# Fitting a nanobody to TusA

The starting design is a 117-residue nanobody that sits against a mostly helical surface of the sulfurtransferase TusA from Pseudomonadota. All structures and outcomes here are computed predictions rather than experimental measurements.

Target sequence: MNIDKELDARGLSCPLPILRTKKILSDMTSGQLLKVVATDSGAPKDMQAFANQTGHELVNHSEANGEYTFVFKKK

Starting binder sequence: EVQLVESGGGLVQPGRSLTLSCAASGSNENFEADGWYRQAPGKQRELVAAIADIYAYYADSVKGRFTISRDNAKNSIYLQMNSLRPEDTALYYCARWKDDTSDPDYWGQGTQVTVSS

A model of the two together, with the target as the first chain:
Amino acid sequence: MNIDKELDARGLSCPLPILRTKKILSDMTSGQLLKVVATDSGAPKDMQAFANQTGHELVNHSEANGEYTFVFKKK
Amino acid sequence: EVQLVESGGGLVQPGRSLTLSCAASGSNENFEADGWYRQAPGKQRELVAAIADIYAYYADSVKGRFTISRDNAKNSIYLQMNSLRPEDTALYYCARWKDDTSDPDYWGQGTQVTVSS
């Protein structure tokens, strides 16, 4: 999987991981991939809601060692 | 410099509705998001809802009952609060994030919402 951009959102509380994700995606081209790593426990729900509301695709997400990893595809 | 002024608070019975308004005035700065926080006596301030472009965030405790919206022409932010509960009693603050790096840069003075059973 070729990641075009990465965002480290560890240690940030809502809504900051979403705001940063939104800002980076706004500068990306349709089809590009953004990887986001977060530690806020609300992040999985927030990122799914963000994808649903904006139309960006949440390609997958995973959890390991207290970290959540999300991959978004720019709409 | 941005000033945020809340209005619309009051005393209401459980199950009723209120609409809070927040008028933003001052410089024409770009911003990332607007939101509503609340603080009940003896508790920490908590984020209730936030809006960034078309994305809206809601705390789990208010999902399905509260709706945040923004009217760019009036430079105003709204919180529609339906099915109010005593637990919603708090001082409600309007807030604005200039950027995505930290806590909100601007805060209103707050408007009291009291839901009495």

Numbering is sequential along each chain and follows no antibody scheme.

All three binding loops meet the target. In CDR1, E32 forms a salt bridge with target K23, and A33 rests on target L19. In CDR2, A52 meets target K22, I54 meets target T54, Y55 lies against target I18, F50 and Q53, and Y57 against target C14 and D46. In CDR3, W97 covers target P15 and L19, while D100 and T101 make backbone hydrogen bonds with target R20. From the framework, L47 contacts target C14 and P15, and D60 pairs with target K45.

Each variant makes replacements in the working design, the highest-ranked binder so far, and is compared with it.

## Variant 1

Problem: What do A52D and Y55F, both in CDR2, do to the starting design?

Solution: Computed binding goes down. Aspartate puts a charge where alanine meets target K22, and phenylalanine lacks the hydroxyl of binder Y55. The variant has no reliable pose, so neither replacement can be singled out.

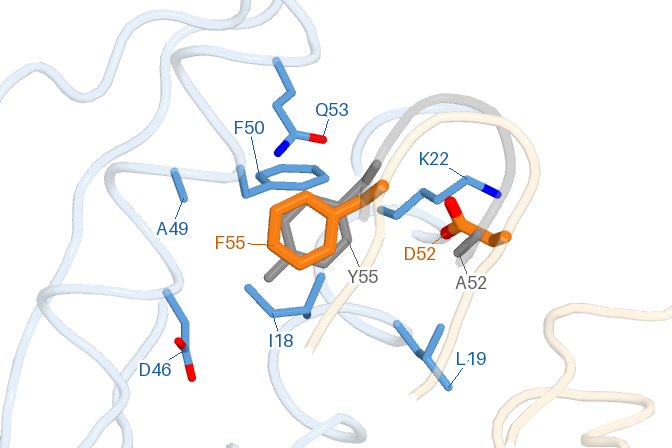
A52D and Y55F near target I18, K22, F50 and Q53, with old side chains gray, new ones orange and target residues blue. Here and below, any dashes link polar atoms that lie close in one sampled model; the text goes by what most predictions agree on, which may be fewer bonds.

## Variant 2

Problem: How does A52D fare alongside Y55R and T101R?

Solution: The variant ranks lower, and its placement is uncertain. Losing the aromatic ring against target I18 and F50 may hurt, as may putting arginine near the positive target R20.

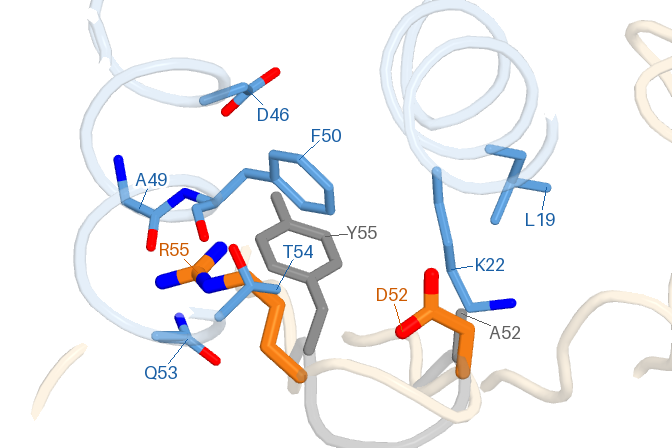
Y55R and A52D laid onto the earlier pose, near target K22, F50 and Q53.

## Variant 3

Problem: What follows from D53L alone, in CDR2?

Solution: It is predicted to weaken binding. Binder D53 only grazes target K22, and the new arrangement is unclear, so contacts explain little. A bulky hydrophobic group may suit this edge of the interface poorly.

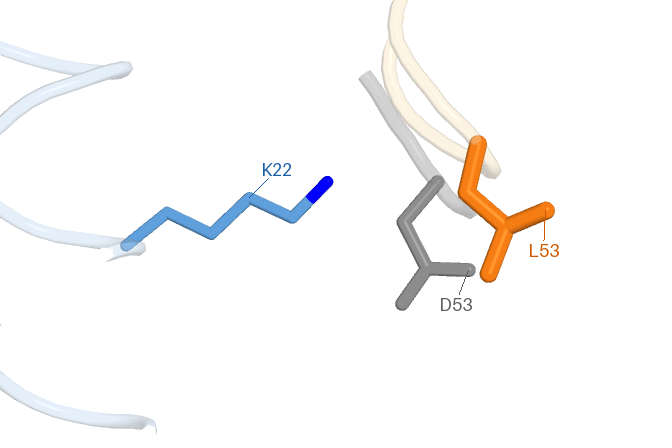
D53L beside target K22.

## Variant 4

Problem: Where do A52E, D53Q and D100L together leave the design?

Solution: It ranks lower, with no dependable pose. Two replacements alter the residues facing target K22. The third removes a negative charge beside target R20, a loss that leucine may not repay through nearby target L19.

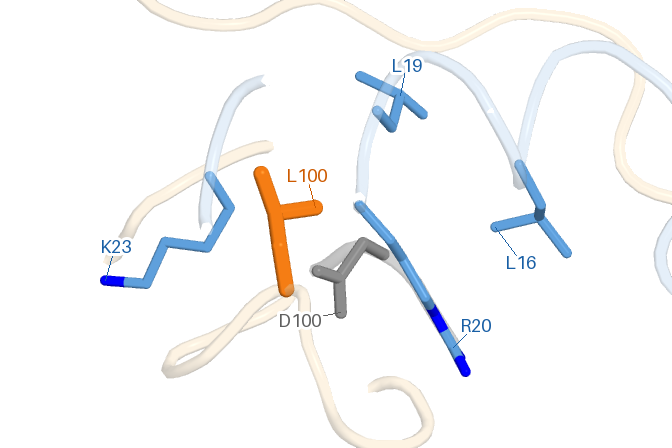
D100L with target L16, L19, R20 and K23.

## Variant 5

Problem: What happens when D53L, Y55F and T101R are combined?

Solution: Computed binding falls. The old residues meet target K22, the patch around target F50, and target R20 respectively, but the new contacts cannot be assigned. D53L ranks lower alone and may contribute here.

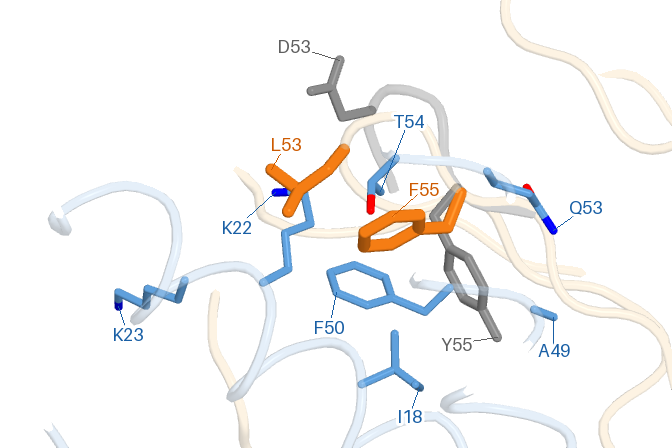
Y55F and D53L laid onto the earlier pose, near target I18, K22, F50 and Q53.

## Variant 6

Problem: How do the neighboring replacements A52E and D53Y perform?

Solution: The pair is predicted to weaken binding. Glutamate could in principle attract target K22, but two larger side chains may crowd that spot. No trustworthy pose is available to check this.

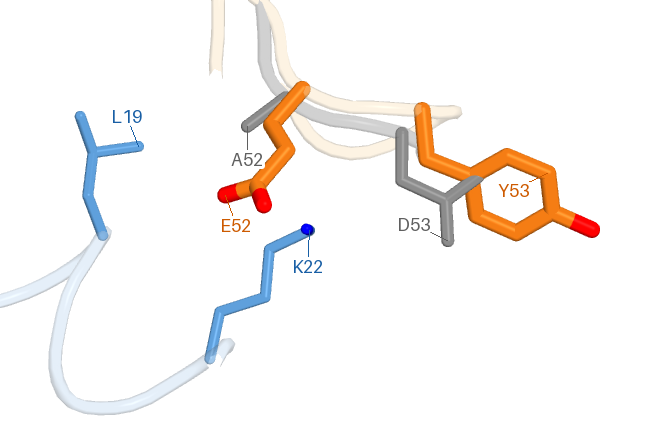
A52E and D53Y laid onto the earlier pose, beside target L19 and K22.

## Variant 7

Problem: What is the effect of D103G in CDR3?

Solution: Computed binding stays about level. Neither aspartate nor glycine keeps a lasting contact with the target, which plausibly explains the indifference. The starting design remains the working design.

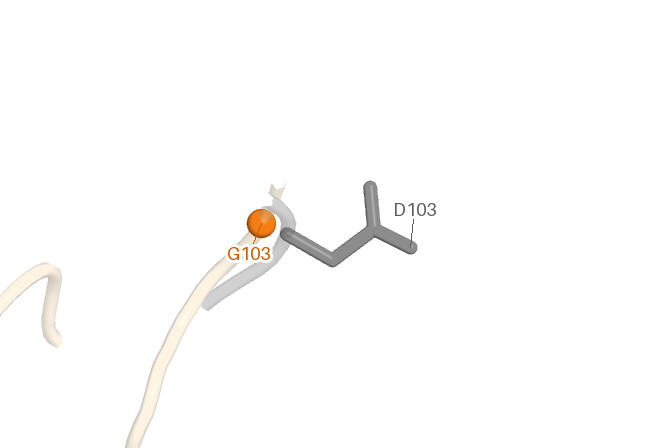
D103G, with no target residue close enough to draw.

## Variant 8

Problem: What if E32L and D53G accompany D103G?

Solution: Computed binding goes up, and this becomes the working design. Binder L32 trades the salt bridge with target K23 for packing, presumably along the lysine's hydrocarbon stem. Binder G53 still skims target K22, and G103 now brushes target L16. Elsewhere, binder I54 gains contact with target Q53, while D100 leaves target L19. Since D103G alone changes little, the other two are likelier contributors, though neither is isolated.

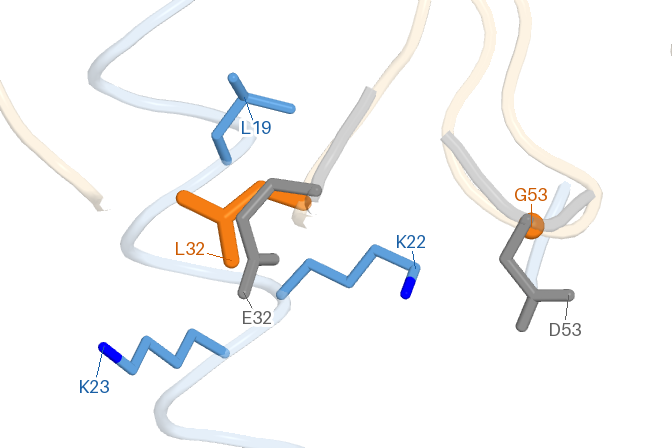
E32L and D53G with target L19, K22 and K23.

## Variant 9

Problem: How does the working design respond to A52I?

Solution: The variant ranks lower and is dropped. Isoleucine reaches target I18 and L19 as well as K22, and binder Y55 gains a hydrogen bond to target D46. However, Y55 loses target F50, I54 loses target T54, and L47 loses target C14. The branched side chain seems to gain its contacts by displacing others.

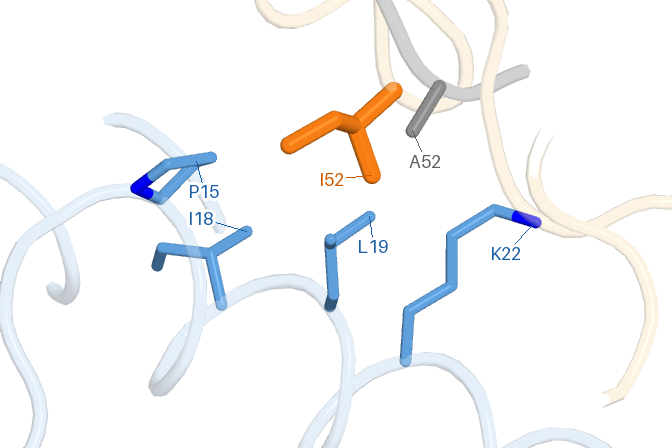
A52I among target P15, I18, L19 and K22.

## Variant 10

Problem: What do D100E and G103L, both in CDR3, bring about?

Solution: They are predicted to weaken binding. In the working design, D100 engages target R20 through packing, a backbone hydrogen bond and a salt bridge. Glutamate has the same charge but holds no stable contact, and L103 loses glycine's light touch on target L16. Either the longer acid or the loss of glycine's flexibility could reshape the loop.

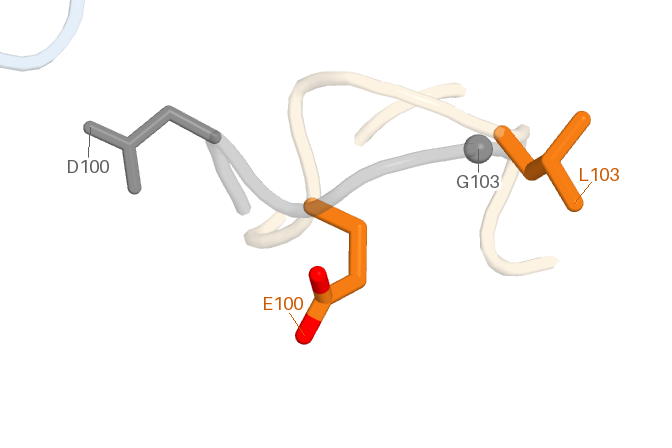
D100E and G103L, with the old binder laid onto the new pose and no target residue near enough to draw.

## Variant 11

Problem: How does a variant with A56T and Y57K in CDR2 compare?

Solution: It ranks higher, and both replacements carry forward. Binder T56 keeps alanine's backbone hydrogen bond with target Q53. Binder K57 lies against target C14 and D46 as tyrosine does, and adds a salt bridge to D46, although binder L47 loses target C14. The new charge pair is a plausible cause, but threonine's share is unknown.

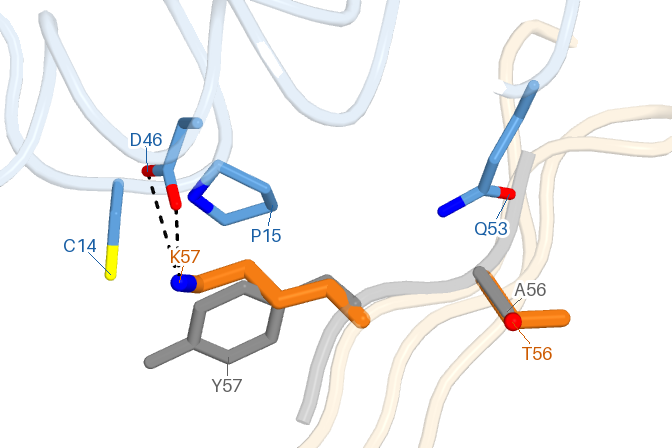
Y57K and A56T with target C14, P15, D46 and Q53.

## Variant 12

Problem: What is the outcome of A52D, Y55F and T101D?

Solution: Computed binding drops sharply, and no convincing pose emerges. Acids near target K22 and R20 look complementary, but salt bridges also need suitable geometry. The first two replacements already rank lower in variant 1, so T101D cannot take sole blame.

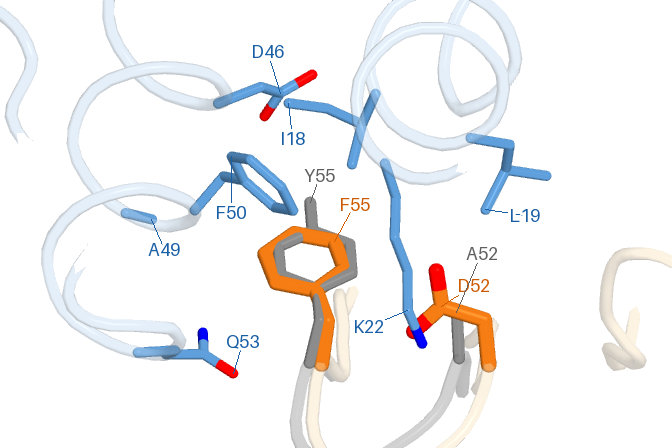
Y55F and A52D near target I18, K22, F50 and Q53.

## Variant 13

Problem: How do T56N, D99Y and T101W affect the design?

Solution: It ranks far lower. Beforehand, binder T56 and T101 make backbone hydrogen bonds with target Q53 and R20 respectively, while D99 has no steady partner. Two large aromatics may disturb CDR3, but the variant's position is too uncertain to tell.

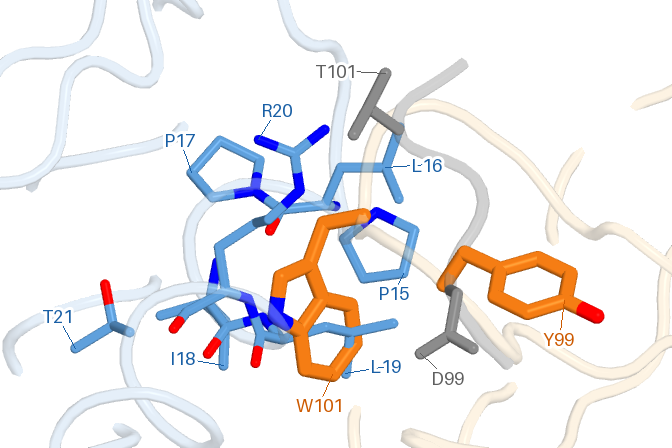
T101W and D99Y laid onto the earlier pose, near target L16, L19 and R20.

## Variant 14

Problem: What comes of removing a methyl group from CDR1 with A33G?

Solution: This is predicted to strengthen binding greatly, and it enters the working design. Alanine presses against target L19, whereas glycine hardly reaches it, and binder A50 gains contact with target P15. Extra room or backbone freedom may let the binder settle better, though these modest contact changes do not fully explain so large a gain.

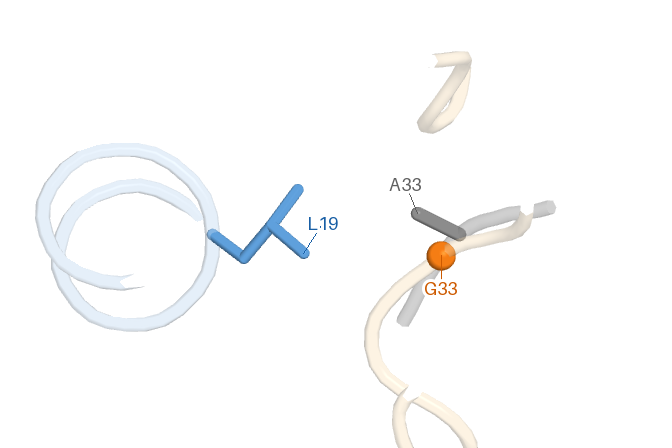
A33G beside target L19.

## Variant 15

Problem: Where does a variant with G33R, Y55F and K57S rank?

Solution: It ranks far lower and cannot be placed reliably. Arginine brings bulk and charge next to the hydrophobic target L19, and serine cannot keep the salt bridge to target D46. Either could matter, as could the missing hydroxyl at binder position 55.

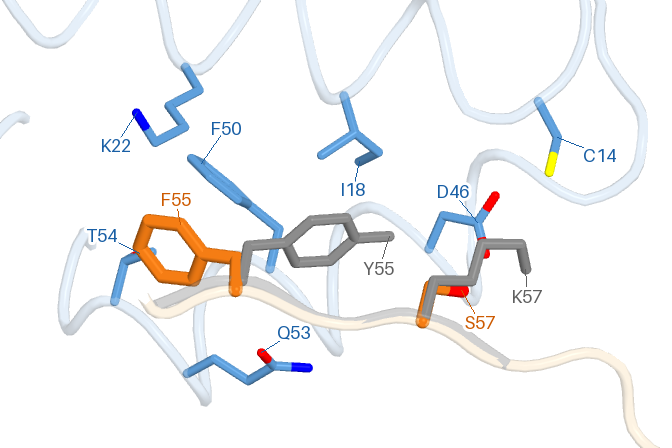
Y55F and K57S laid onto the earlier pose, near target C14, I18, D46 and F50.

## Variant 16

Problem: What does A52I do in the current working design?

Solution: Computed binding goes down. Isoleucine adds target P15, I18 and L19 to its contact with K22, and binder Y55 gains target A49. Meanwhile, binder L32 loses target L19 and W97 loses target L16. As in variant 9, more packing here appears to cost packing elsewhere.

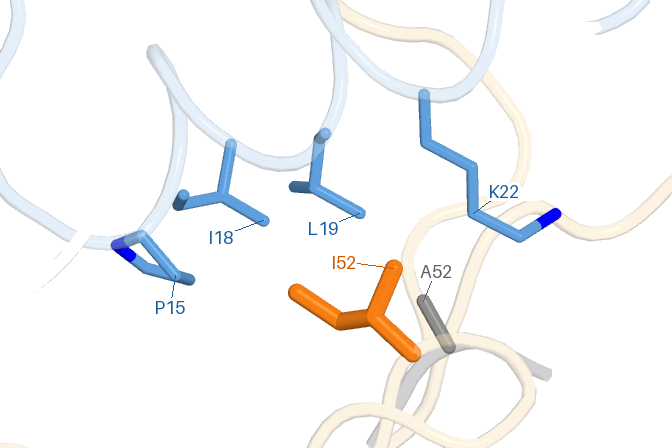
A52I with target P15, I18, L19 and K22.

## Variant 17

Problem: What results from G33E with D99S?

Solution: The pair is predicted to weaken binding severely. Glutamate puts a larger, charged group by target L19. Binder D99 by now makes a backbone hydrogen bond with target R20, which serine might unsettle. Without a credible pose, both explanations remain tentative.

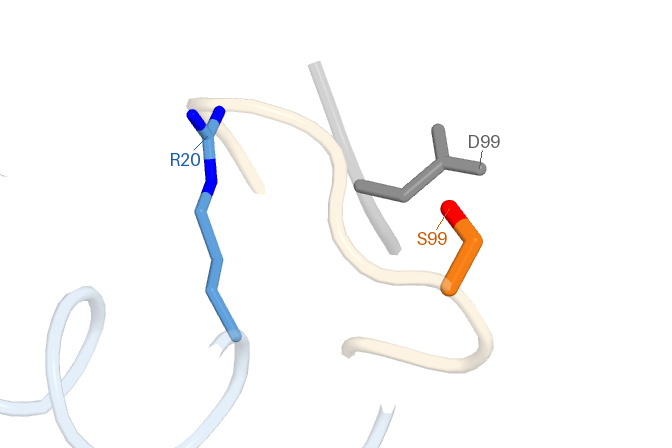
D99S beside target R20.

## Variant 18

Problem: How does S102I in CDR3 fare?

Solution: It ranks about the same and is not kept. Serine and isoleucine both make only glancing contact with target L12 and L16, so the added hydrophobic surface probably stays largely unburied.

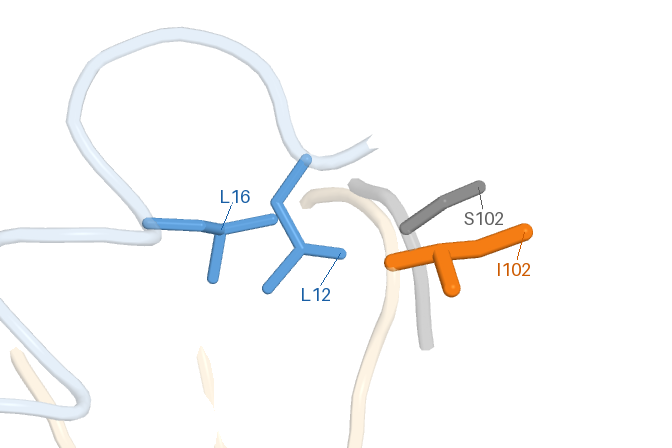
S102I near target L12 and L16.

## Variant 19

Problem: What do G33D, T56D and G103K do together?

Solution: Computed binding falls steeply, and the pose is unresolved. Charges replace neutral residues facing target L19, Q53 and L16 respectively. The result fits a preference for glycine at binder position 33, but does not isolate it.

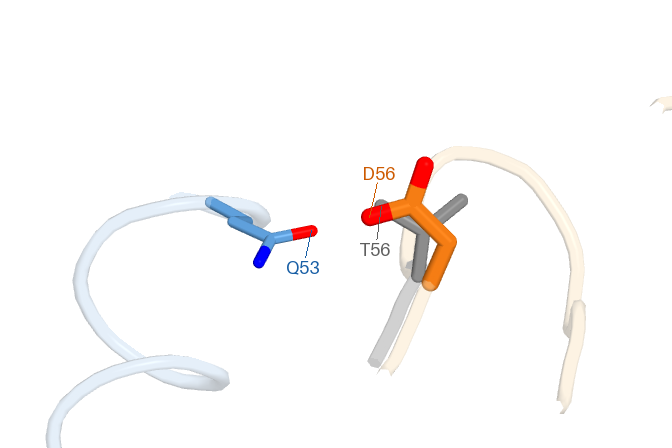
T56D beside target Q53.

## The final design

Variant 14 is the best overall and ranks far higher than the start. It carries E32L, A33G, D53G, A56T, Y57K and D103G, and its interface is predicted with confidence.

Final binder sequence: EVQLVESGGGLVQPGRSLTLSCAASGSNENFLGDGWYRQAPGKQRELVAAIAGIYTKYADSVKGRFTISRDNAKNSIYLQMNSLRPEDTALYYCARWKDDTSGPDYWGQGTQVTVSS

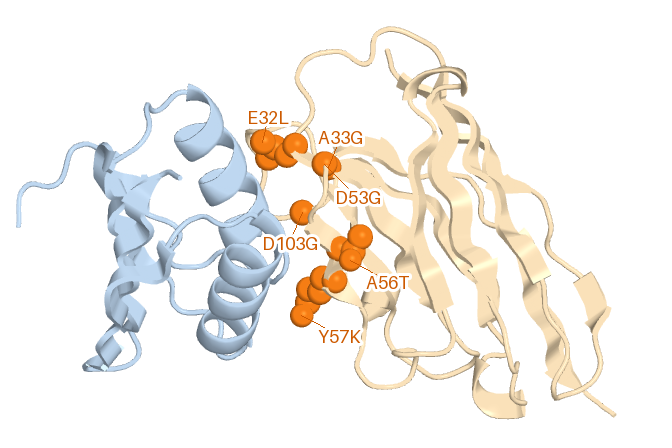
The whole final complex, with the target pale blue, the binder pale orange and side chains that differ from the start as orange spheres.

## What TusA wants from a binder

The predictions favor hydrophobic cover for the target's helices. Binder W97 spans target P15, L16 and L19, Y55 lies against target I18, F50 and Q53, and L32 meets target L19 and K23. Binder A50 and I54 add contacts with target P15 and T54 respectively. Support for positions 50, 54 and 97 comes from the modelled structure alone, since they are never varied.

Polar contacts surround this patch. The favored design pairs K57 with target D46 and D60 with target K45, although binder K63 also brings a like charge near K45. Backbone hydrogen bonds link binder T56 to target Q53 and D99 to target R20.

The clearest predicted preferences are for small residues: glycine over alanine at binder position 33, and alanine over isoleucine at 52. Leucine at 53 is disfavored, while glycine there belongs to a higher-ranking combination. With less certainty, because the replacements come in groups, the predictions also argue against charges at 33 or 52, replacing Y55, and enlarging binder residues 99 to 101 near target R20. Overall, they favor leaving room for the whole interface to fit over adding contacts at a single position.